# Substitutions in a minibinder against a Paenibacillus TetR-like protein

The starting design was a helical minibinder of 63 residues, directed at a TetR-like C-terminal domain-containing protein from Paenibacillus. All structures and outcomes described here were computed, and none was tested by experiment.

Target sequence: MSPRIGLNLQMIVQTAIAIADEHGVQAVTLAVLAQQLKVRSPSLYNHIDGLPGLRREMALAGLHQLKETVMIAAVGRAGDMAIREIFRAYLNFVRKHPGLYEATLYVPEQPDEQLEQLHQNILDLVIQVLSAYHLTDEQLIHATRGLRSVLHGFSSLERSNGFALKEDVDESFEWILNVYVQGLKAMGTTTGA

Starting binder sequence: QSIDEKNEKRIKRYVKQYAKSKGDEKTLKRIREILKDLFNSSSEENRELAVKLAFLLVKLEEQ

The two are predicted to dock like this:
Amino acid sequence: MSPRIGLNLQMIVQTAIAIADEHGVQAVTLAVLAQQLKVRSPSLYNHIDGLPGLRREMALAGLHQLKETVMIAAVGRAGDMAIREIFRAYLNFVRKHPGLYEATLYVPEQPDEQLEQLHQNILDLVIQVLSAYHLTDEQLIHATRGLRSVLHGFSSLERSNGFALKEDVDESFEWILNVYVQGLKAMGTTTGA
Amino acid sequence: QSIDEKNEKRIKRYVKQYAKSKGDEKTLKRIREILKDLFNSSSEENRELAVKLAFLLVKLEEQ
């Protein structure tokens, strides 16, 4: 059966994501992508603006999926449970799509409204969930930075085999999640006193 | 377009139903499925609707 004709942006991006998830973002080159898609490199330029354009499209795809993941995790939940489900869903996303997650860390050379909007959507949702803890506006910023730092740091260490001791990594994840939640409660109670 | 309007009407109905009987897991499951469909829509308007409705539902739960 002859292969289908009709290269499109979605096929290019999904193939790039698969390469990244298996071999890391650095393995995604236009040459490797063209080989995997069984096309010649000029065909890719009809759809993407070089490697930087591909990196941008991968970042958009990853942030769209991360946004969906976080928003679905929060719906129908409040307070501690919303935070716990966000943490767990985020970690599951990174475990399932480590290369796609790495691609979300792309920093464009110039401001990019689409990327900024996706980041803002995720931030606004996290802030709304954190409002249950009666934090000040400044504390909310610190808490969102804390949430991202814990999730990114844990995920990055796990991916790089940074947890070499025998203790169960999932138990460590739940332990730090509990520390974070108890910290939120303590900070809000202190300011409310 | 008519699919977009149908989805918006469905979500508004389920949000109202959820508010009346907070905690109904069957209604929540249907709402999450609708949101997944809207997030995966090719329509930017549908994706924006999904964001707005997710925020609304989270806000209702926090109150």
């Amino acid at each position: 059966m002859s292969p289908r004709i009709g290269l499109n942006l979605q096929m290019i991006v999904q193939t790039a994501i698969a390469i990244a998830d298996e071999h890391g973002v650095q393995a995604v080159t236009l040459a490797v992508l063209a080989q995997q898609l069984k096309v010649r490199s000029p065909s890719l330029y009809n759809h993407i603006d070089g490697l930087p354009g591909l990196r941008r499209e991968m970042a958009l795809a990853g942030l769209h999926q991360l946004k969906e993941t976080v928003m679905i995790a929060a719906v129908g939940r409040a307070g501690d449970m919303a935070i716990r489900e966000i943490f767990r869903a985020y970690l599951n996303f990174v475990r399932k799509h480590p290369g796609l997650y790495e691609a979300t860390l792309y920093v464009p050379e110039q401001p990019d409204e689409q990327l900024e909007q996706l980041h803002q959507n995720i931030l606004d949702l996290v802030i709304q969930v954190l409002s249950a803890y009666h934090l000040t506006d400044e504390q909310l910023i610190h808490a969102t930075r804390g949430l991202r730092s814990v999730l990114h740091g844990f995920s990055s260490l796990e991916r790089s085999n940074g947890f070499a001791l025998k203790e169960d990594v999932d138990e460590s994840f739940e332990w730090i999640l509990n520390v974070y939640v108890q910290g939120l409660k303590a900070m809000g109670t202190t300011t409310g006193a | 377009q008519s699919i977009d309007e149908k989805n918006e009407k469905r979500i508004k109905r389920y949000v109202k139903q959820y508010a009346k009987s907070k905690g109904d897991e069957k209604t929540l499951k249907r709402i999450r499925e609708i949101l997944k469909d809207l997030f995966n829509s090719s329509s930017e308007e549908n994706r924006e609707l999904a964001v707005k409705l997710a925020f609304l539902l989270v806000k209702l739960e926090e109150q």

The binder met the target with its second and third helices. On helix 2, L28 lay against target G76, L35 against V75 and K36 against I72, while F39 covered K67, E68, M71 and I72. Binder R32 rested on I72 and hydrogen-bonded to the backbone of V75, close to the like charge of target R77.

On helix 3, V51, A54 and F55 gathered around target M71, with F55 extending to D124, L125 and Q128. Binder L57 and V58 met V75, and E61 lay along the target loop from G76 to A78. Each mutant was built from, and compared with, the best design so far, termed the incumbent.

## R32A and F55I

With R32A and F55I, the predicted hold of the binder on the target loosened. The mutant could not be placed reliably, so its contacts were unknown. Alanine cannot reproduce the reach of R32 to the target's V75 backbone, and isoleucine offers less surface to M71 and L125 than phenylalanine. Either loss may have contributed.

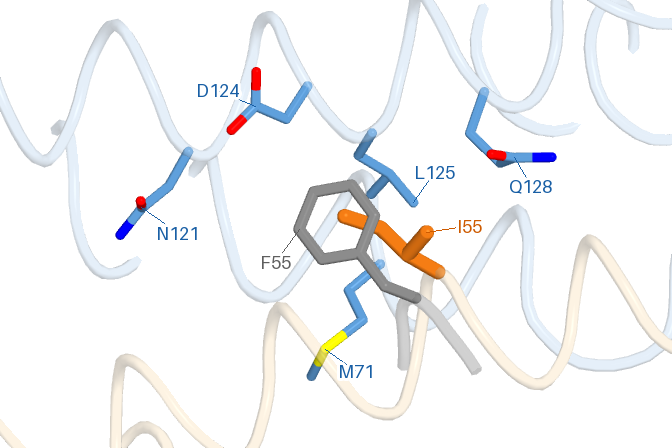
Binder F55I beside target M71, D124, L125 and Q128, with the old side chain in gray, the new one in orange and target residues in blue. Here and below, any dashes link polar atoms that lie close in one sampled model; the text goes by what most predictions agree on, which may be fewer bonds.

## I31M, F39E and A54V

Once I31M, F39E and A54V were introduced, the modelled interaction weakened, and no dependable binding mode emerged. Binder I31 had only grazed target V75. The likelier difficulties were a glutamate replacing the ring that covered M71 and I72, next to the acidic E68, and a valine crowding M71.

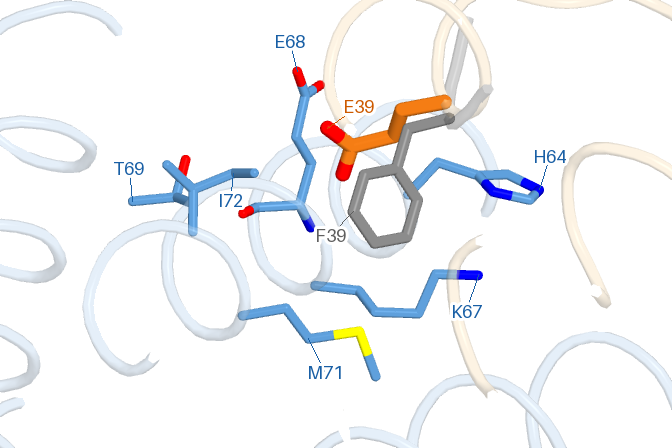
F39E, superimposed on the incumbent's pose, with target K67, E68, M71 and I72.

## I31V, L35A and E62D

The combination of I31V, L35A and E62D was a predicted setback, with an uncertain placement. All three shortened a side chain. Binder I31 and E62 had been marginal to the interface, whereas L35 had sat against target V75, making lost hydrophobic cover there a plausible but unproven cause.

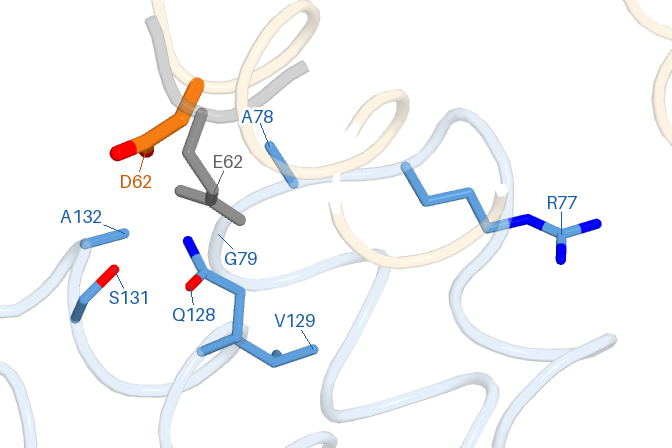
E62D near target A78, Q128, V129 and S131.

## N40H, F55N and E62S

The mutant carrying N40H, F55N and E62S was predicted to bind on par with the incumbent, which was retained. Binder N40 had scarcely reached target E68, but H40 hydrogen-bonded to it. N55 kept only faint contact with M71 and L125, and S62 remained peripheral.

Elsewhere, binder Y18, R32 and K59 gained packing against G76, V75 and Q128 respectively, while V51 lost K67. The gains may have offset the losses; in this setting, at least, the ring at position 55 was dispensable.

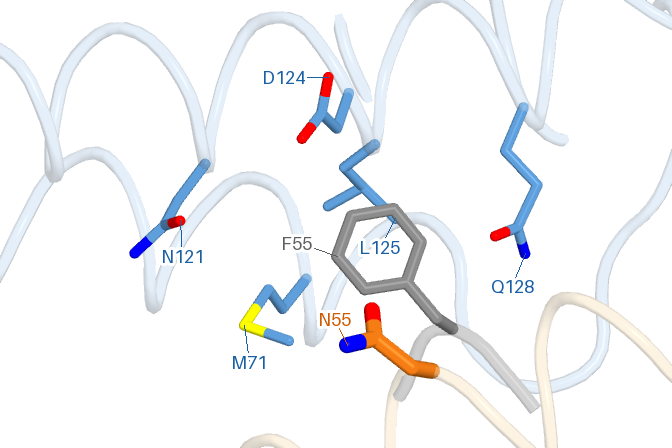
F55N opposite target M71, D124, L125 and Q128.

## L28E and L35F

The predicted effect of L28E and L35F was to weaken binding, leaving the binder's position unresolved. Both leucines had met the start of the target loop, at G76 and V75 respectively. A carboxylate is costly to shield from water, and a rigid ring may not have fitted where leucine did.

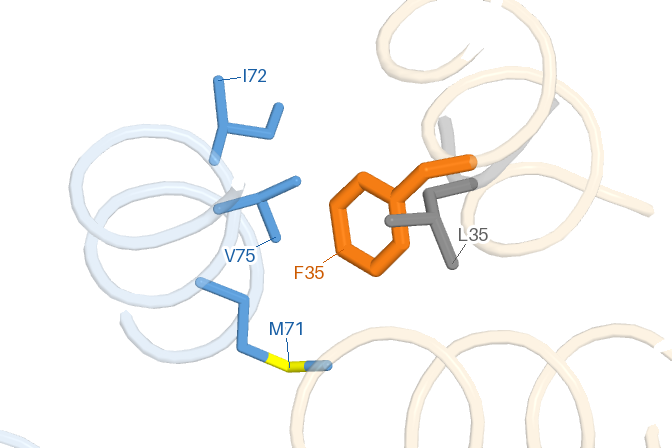
L35F next to target M71, I72 and V75.

## R32D and E61L

With R32D and E61L, the binder's grip was predicted to slacken, and the model settled on no clear arrangement. The pair removed a positive charge near target R77 but also an acidic residue lying against it. Aspartate, moreover, cannot donate the hydrogen bond that the R32 side chain could offer the V75 backbone.

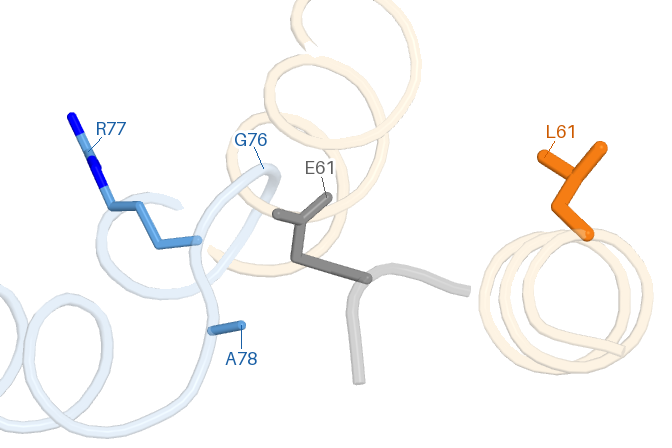
E61L, overlaid on the incumbent's pose, along target G76, R77 and A78.

## L28I, L35Q and F39L

Once L28I, L35Q and F39L were in place, the computed interaction weakened and the docking became unreliable. Isoleucine was a conservative exchange beside target G76. Glutamine, however, brought a polar amide to the position facing V75, and leucine offered less cover for M71 and I72, so the hydrophobic centre was probably eroded.

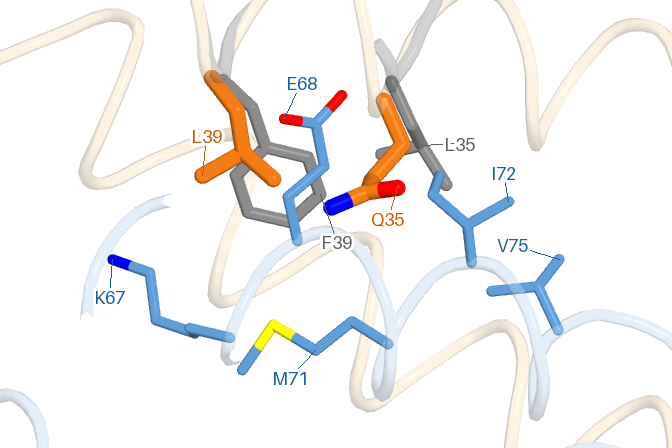
F39L and L35Q, mapped onto the incumbent's pose, with target K67, E68, M71, I72 and V75.

## R32S and K36R

R32S with K36R was likely a setback in the prediction, which yielded no trustworthy complex. Both original residues had rested on target I72, presumably through their aliphatic stems. Arginine preserved length and charge at position 36, which made the short serine at 32 the more natural suspect.

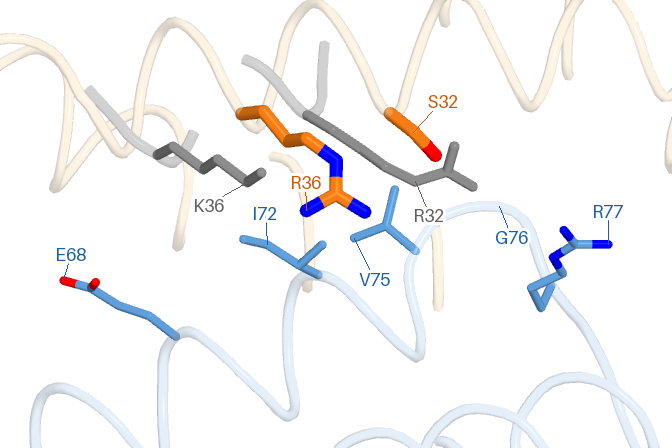
R32S and K36R near target E68, I72, V75 and R77.

## K36L and R47H

The mutant bearing K36L and R47H was predicted to bind more loosely than the incumbent and lacked a well-defined position. Leucine might have been expected to suit target I72, which K36 had contacted, and R47 had only brushed H64. The contacts did not explain this result.

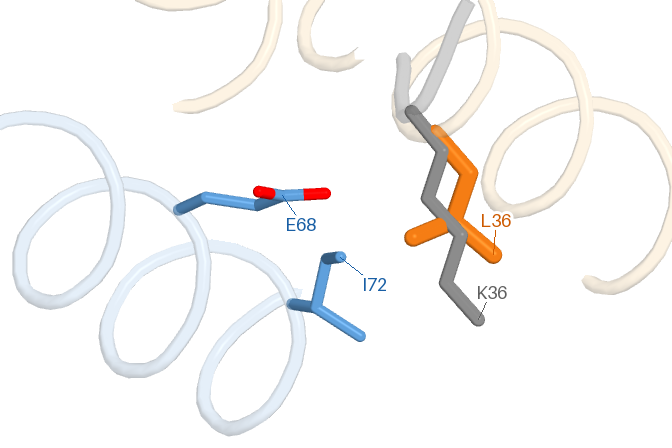
K36L beside target E68 and I72.

## L35Y, F39G and V51F

Together, L35Y, F39G and V51F weakened predicted binding, and no convincing fit was found. Glycine removed the ring over target M71 and I72 and tends to destabilize helices. New rings at position 35, which had faced V75, and position 51, which had faced K67 and M71, did not make up for the change.

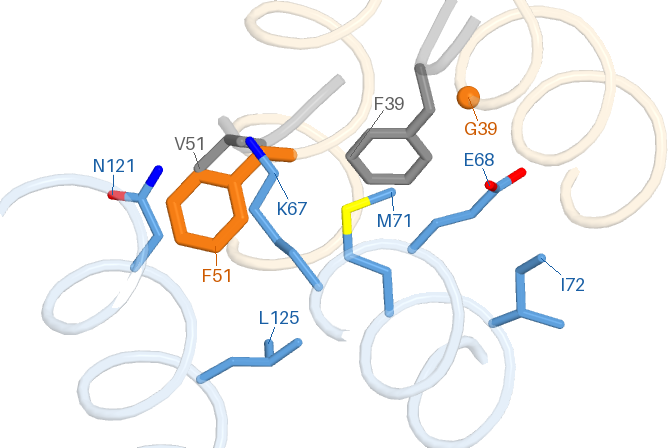
V51F and F39G around target K67, E68, M71 and I72.

## R32E, V51F and E61P

With R32E, V51F and E61P, the modelled hold loosened, leaving the orientation in doubt. Glutamate at 32 might have attracted target R77, but it lacked a donor for the V75 backbone. Added bulk beside M71 and a proline near the end of helix 3 were further possible liabilities.

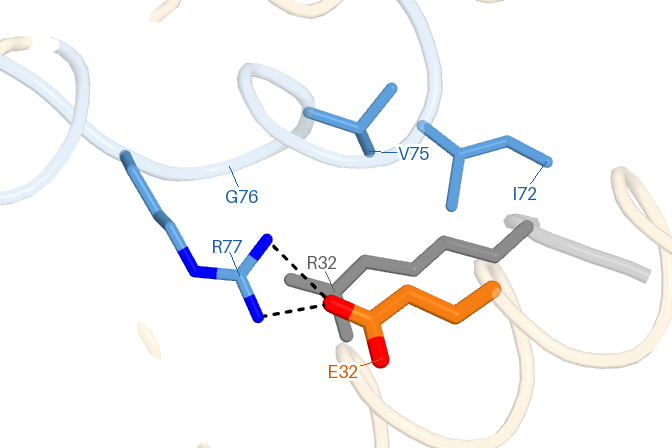
R32E facing target I72, V75, G76 and R77.

## L28H, R32L and F55Y

After the introduction of L28H, R32L and F55Y, the predicted interaction weakened and the complex was poorly determined. Leucine could in principle have packed against target I72, but had no side-chain donor for the V75 backbone. More polar residues were also introduced at the sites facing G76 and M71, so the cause remained ambiguous.

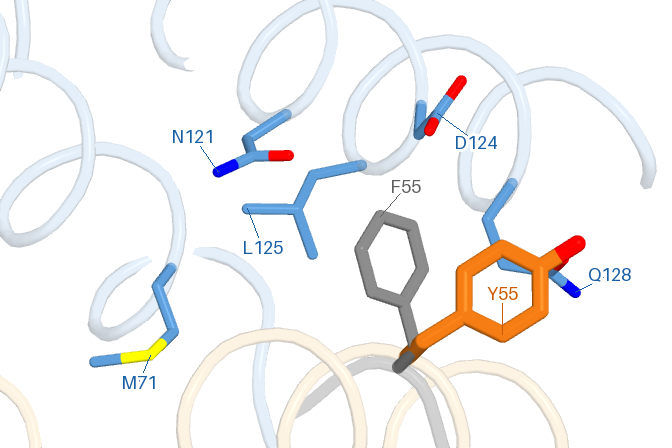
F55Y among target M71, D124, L125 and Q128.

## N40Q and V51T

N40Q with V51T was a large predicted improvement, and this mutant became the incumbent. Glutamine, one methylene longer than asparagine, turned a glancing contact with target E68 into a hydrogen bond. Threonine, similar in shape to valine, stayed against M71 while hydrogen-bonding to K67. The backbone hydrogen bond between binder F55 and target Q128 was lost.

The pair appeared to satisfy charged residues at the rim without giving up hydrophobic packing, although their separate contributions were not resolved.

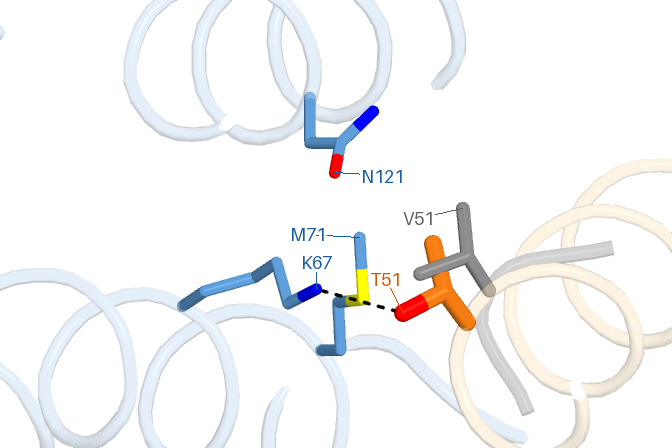
V51T beside target K67, M71 and N121.

## A54D and V58A

The mutant containing A54D and V58A was predicted to bind far more loosely than the new incumbent, and could not be docked with any certainty. Binder A54 had sat against target M71, and V58 against A74, V75 and L125. The substitutions probably put a charge on one part of this nonpolar surface and left a gap over another.

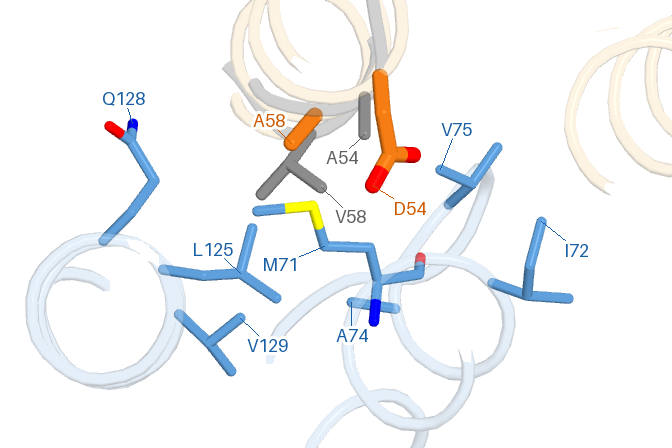
V58A and A54D, superimposed on the incumbent's pose, with target M71, A74, V75 and L125.

## R32A and E62N

R32A and E62N weakened predicted binding sharply. A32 made no stable contact, so the hydrogen bond to the target's V75 backbone disappeared. In the incumbent, E62 had hydrogen-bonded to Q128 and S131, whereas N62 merely skimmed these and their neighbours. Neither removal of the positive charge near R77 nor new packing of binder L28 on V75 appeared to compensate.

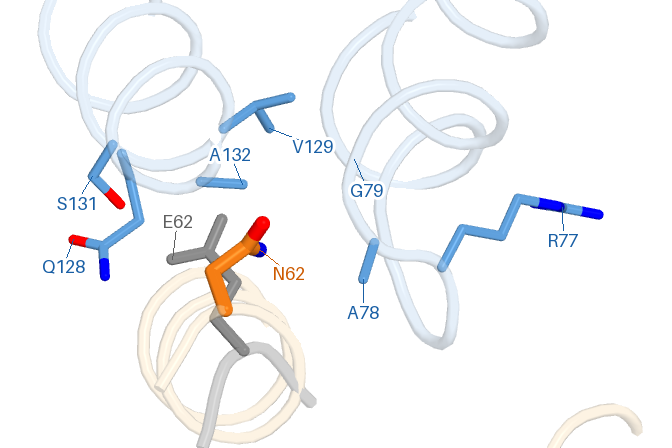
E62N near target A78, Q128, V129 and S131.

## L28I, Q40R and E61A

With L28I, Q40R and E61A, the predicted hold tightened, and all three were carried forward. R40 lay against target E68 and formed a salt bridge where glutamine had made a hydrogen bond, a plausible source of the gain. A61 kept contact with G76 and R77 but not A78. I28 touched V75 and G76 only lightly, while binder Y18 came to rest on G76.

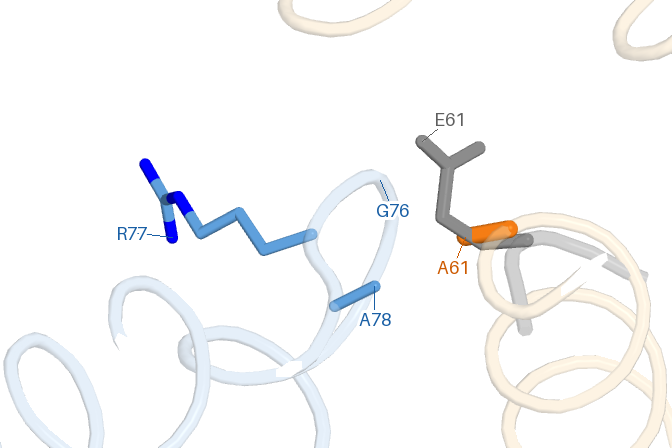
E61A along target G76, R77 and A78.

## S21D and D37N

Once S21D and D37N were added, the modelled interaction strengthened, and the mutant replaced the incumbent. Neither position 21, in a binder loop, nor position 37, on helix 2, made steady contact with the target before or after, and binder V58 lost its packing on V75. The contacts therefore offered no explanation, though an effect on the binder's own fold was conceivable.

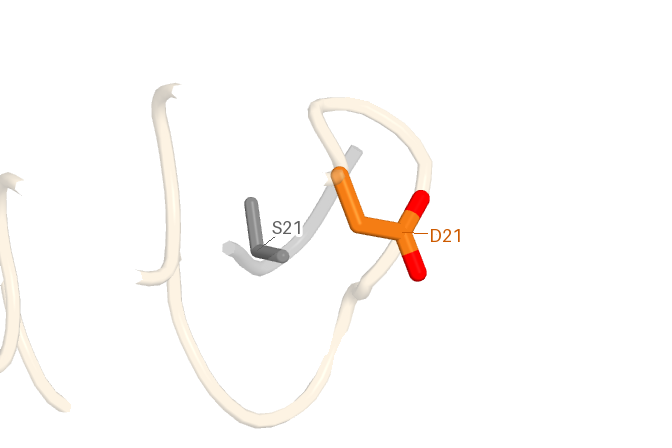
S21D, with no target residue near enough to be drawn.

## R32I and F55S

R32I with F55S was a large predicted setback and produced no credible bound arrangement. Isoleucine could not replace the hydrogen bond from R32 to the target's V75 backbone, and serine offered little to M71, D124 and L125. The earlier tolerance of F55N pointed towards position 32, but that result came from a different background.

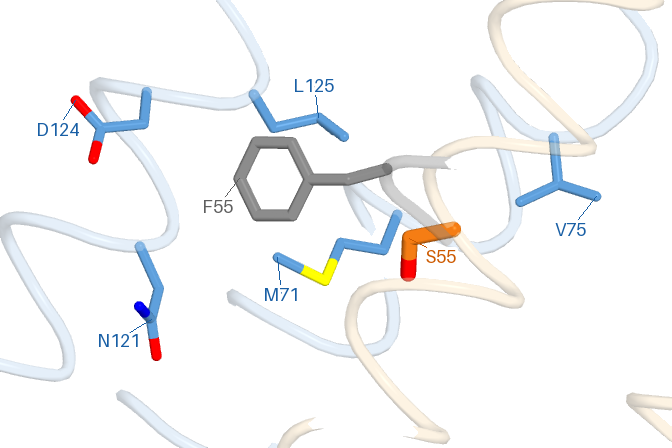
F55S, overlaid on the incumbent's pose, with target M71, D124 and L125.

## The resulting design

The best design carried S21D, L28I, D37N, N40R, V51T and E61A relative to the start. It was predicted to bind far better than the starting design, and its interface was modelled with confidence.

Final binder sequence: QSIDEKNEKRIKRYVKQYAKDKGDEKTIKRIREILKNLFRSSSEENRELATKLAFLLVKLAEQ

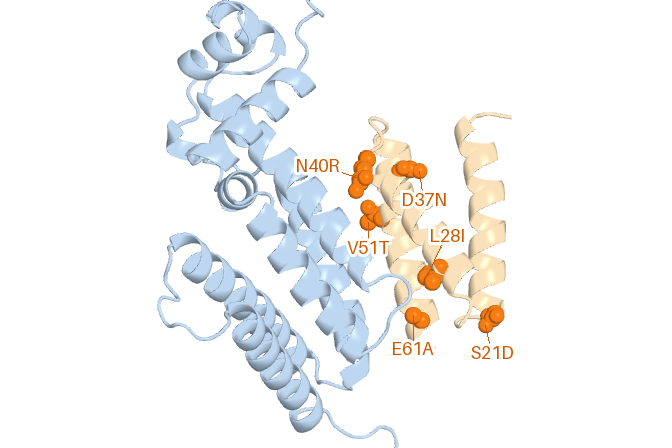
The whole final complex, with the target in pale blue, the binder in pale orange and the side chains that differ from the start as orange spheres.

## What the target wants from a binder

Because substitutions were always made in groups, preferences at single positions remained inferences. The predictions favored nonpolar cover over target M71, I72, V75 and L125, supplied by binder L35, F39, A54, F55, L57 and V58 together with the stem of K36. Of these, position 55 showed some latitude. Small or aliphatic residues, I28 and A61, sufficed against the loop at G76.

Around this centre, the predictions favored polar side chains of suitable reach: arginine at 40 for target E68, threonine at 51 for K67, and glutamate at 62 for S131. They also favored arginine at 32 for the V75 backbone, despite the nearby R77, since every mutant that replaced it fared worse.

The changes to avoid, as judged by predicted binding, were acidic residues at 39 or 54, truncation at 35, 39 or 58, aromatic bulk at 35 or 51, and loss of the arginine at 32.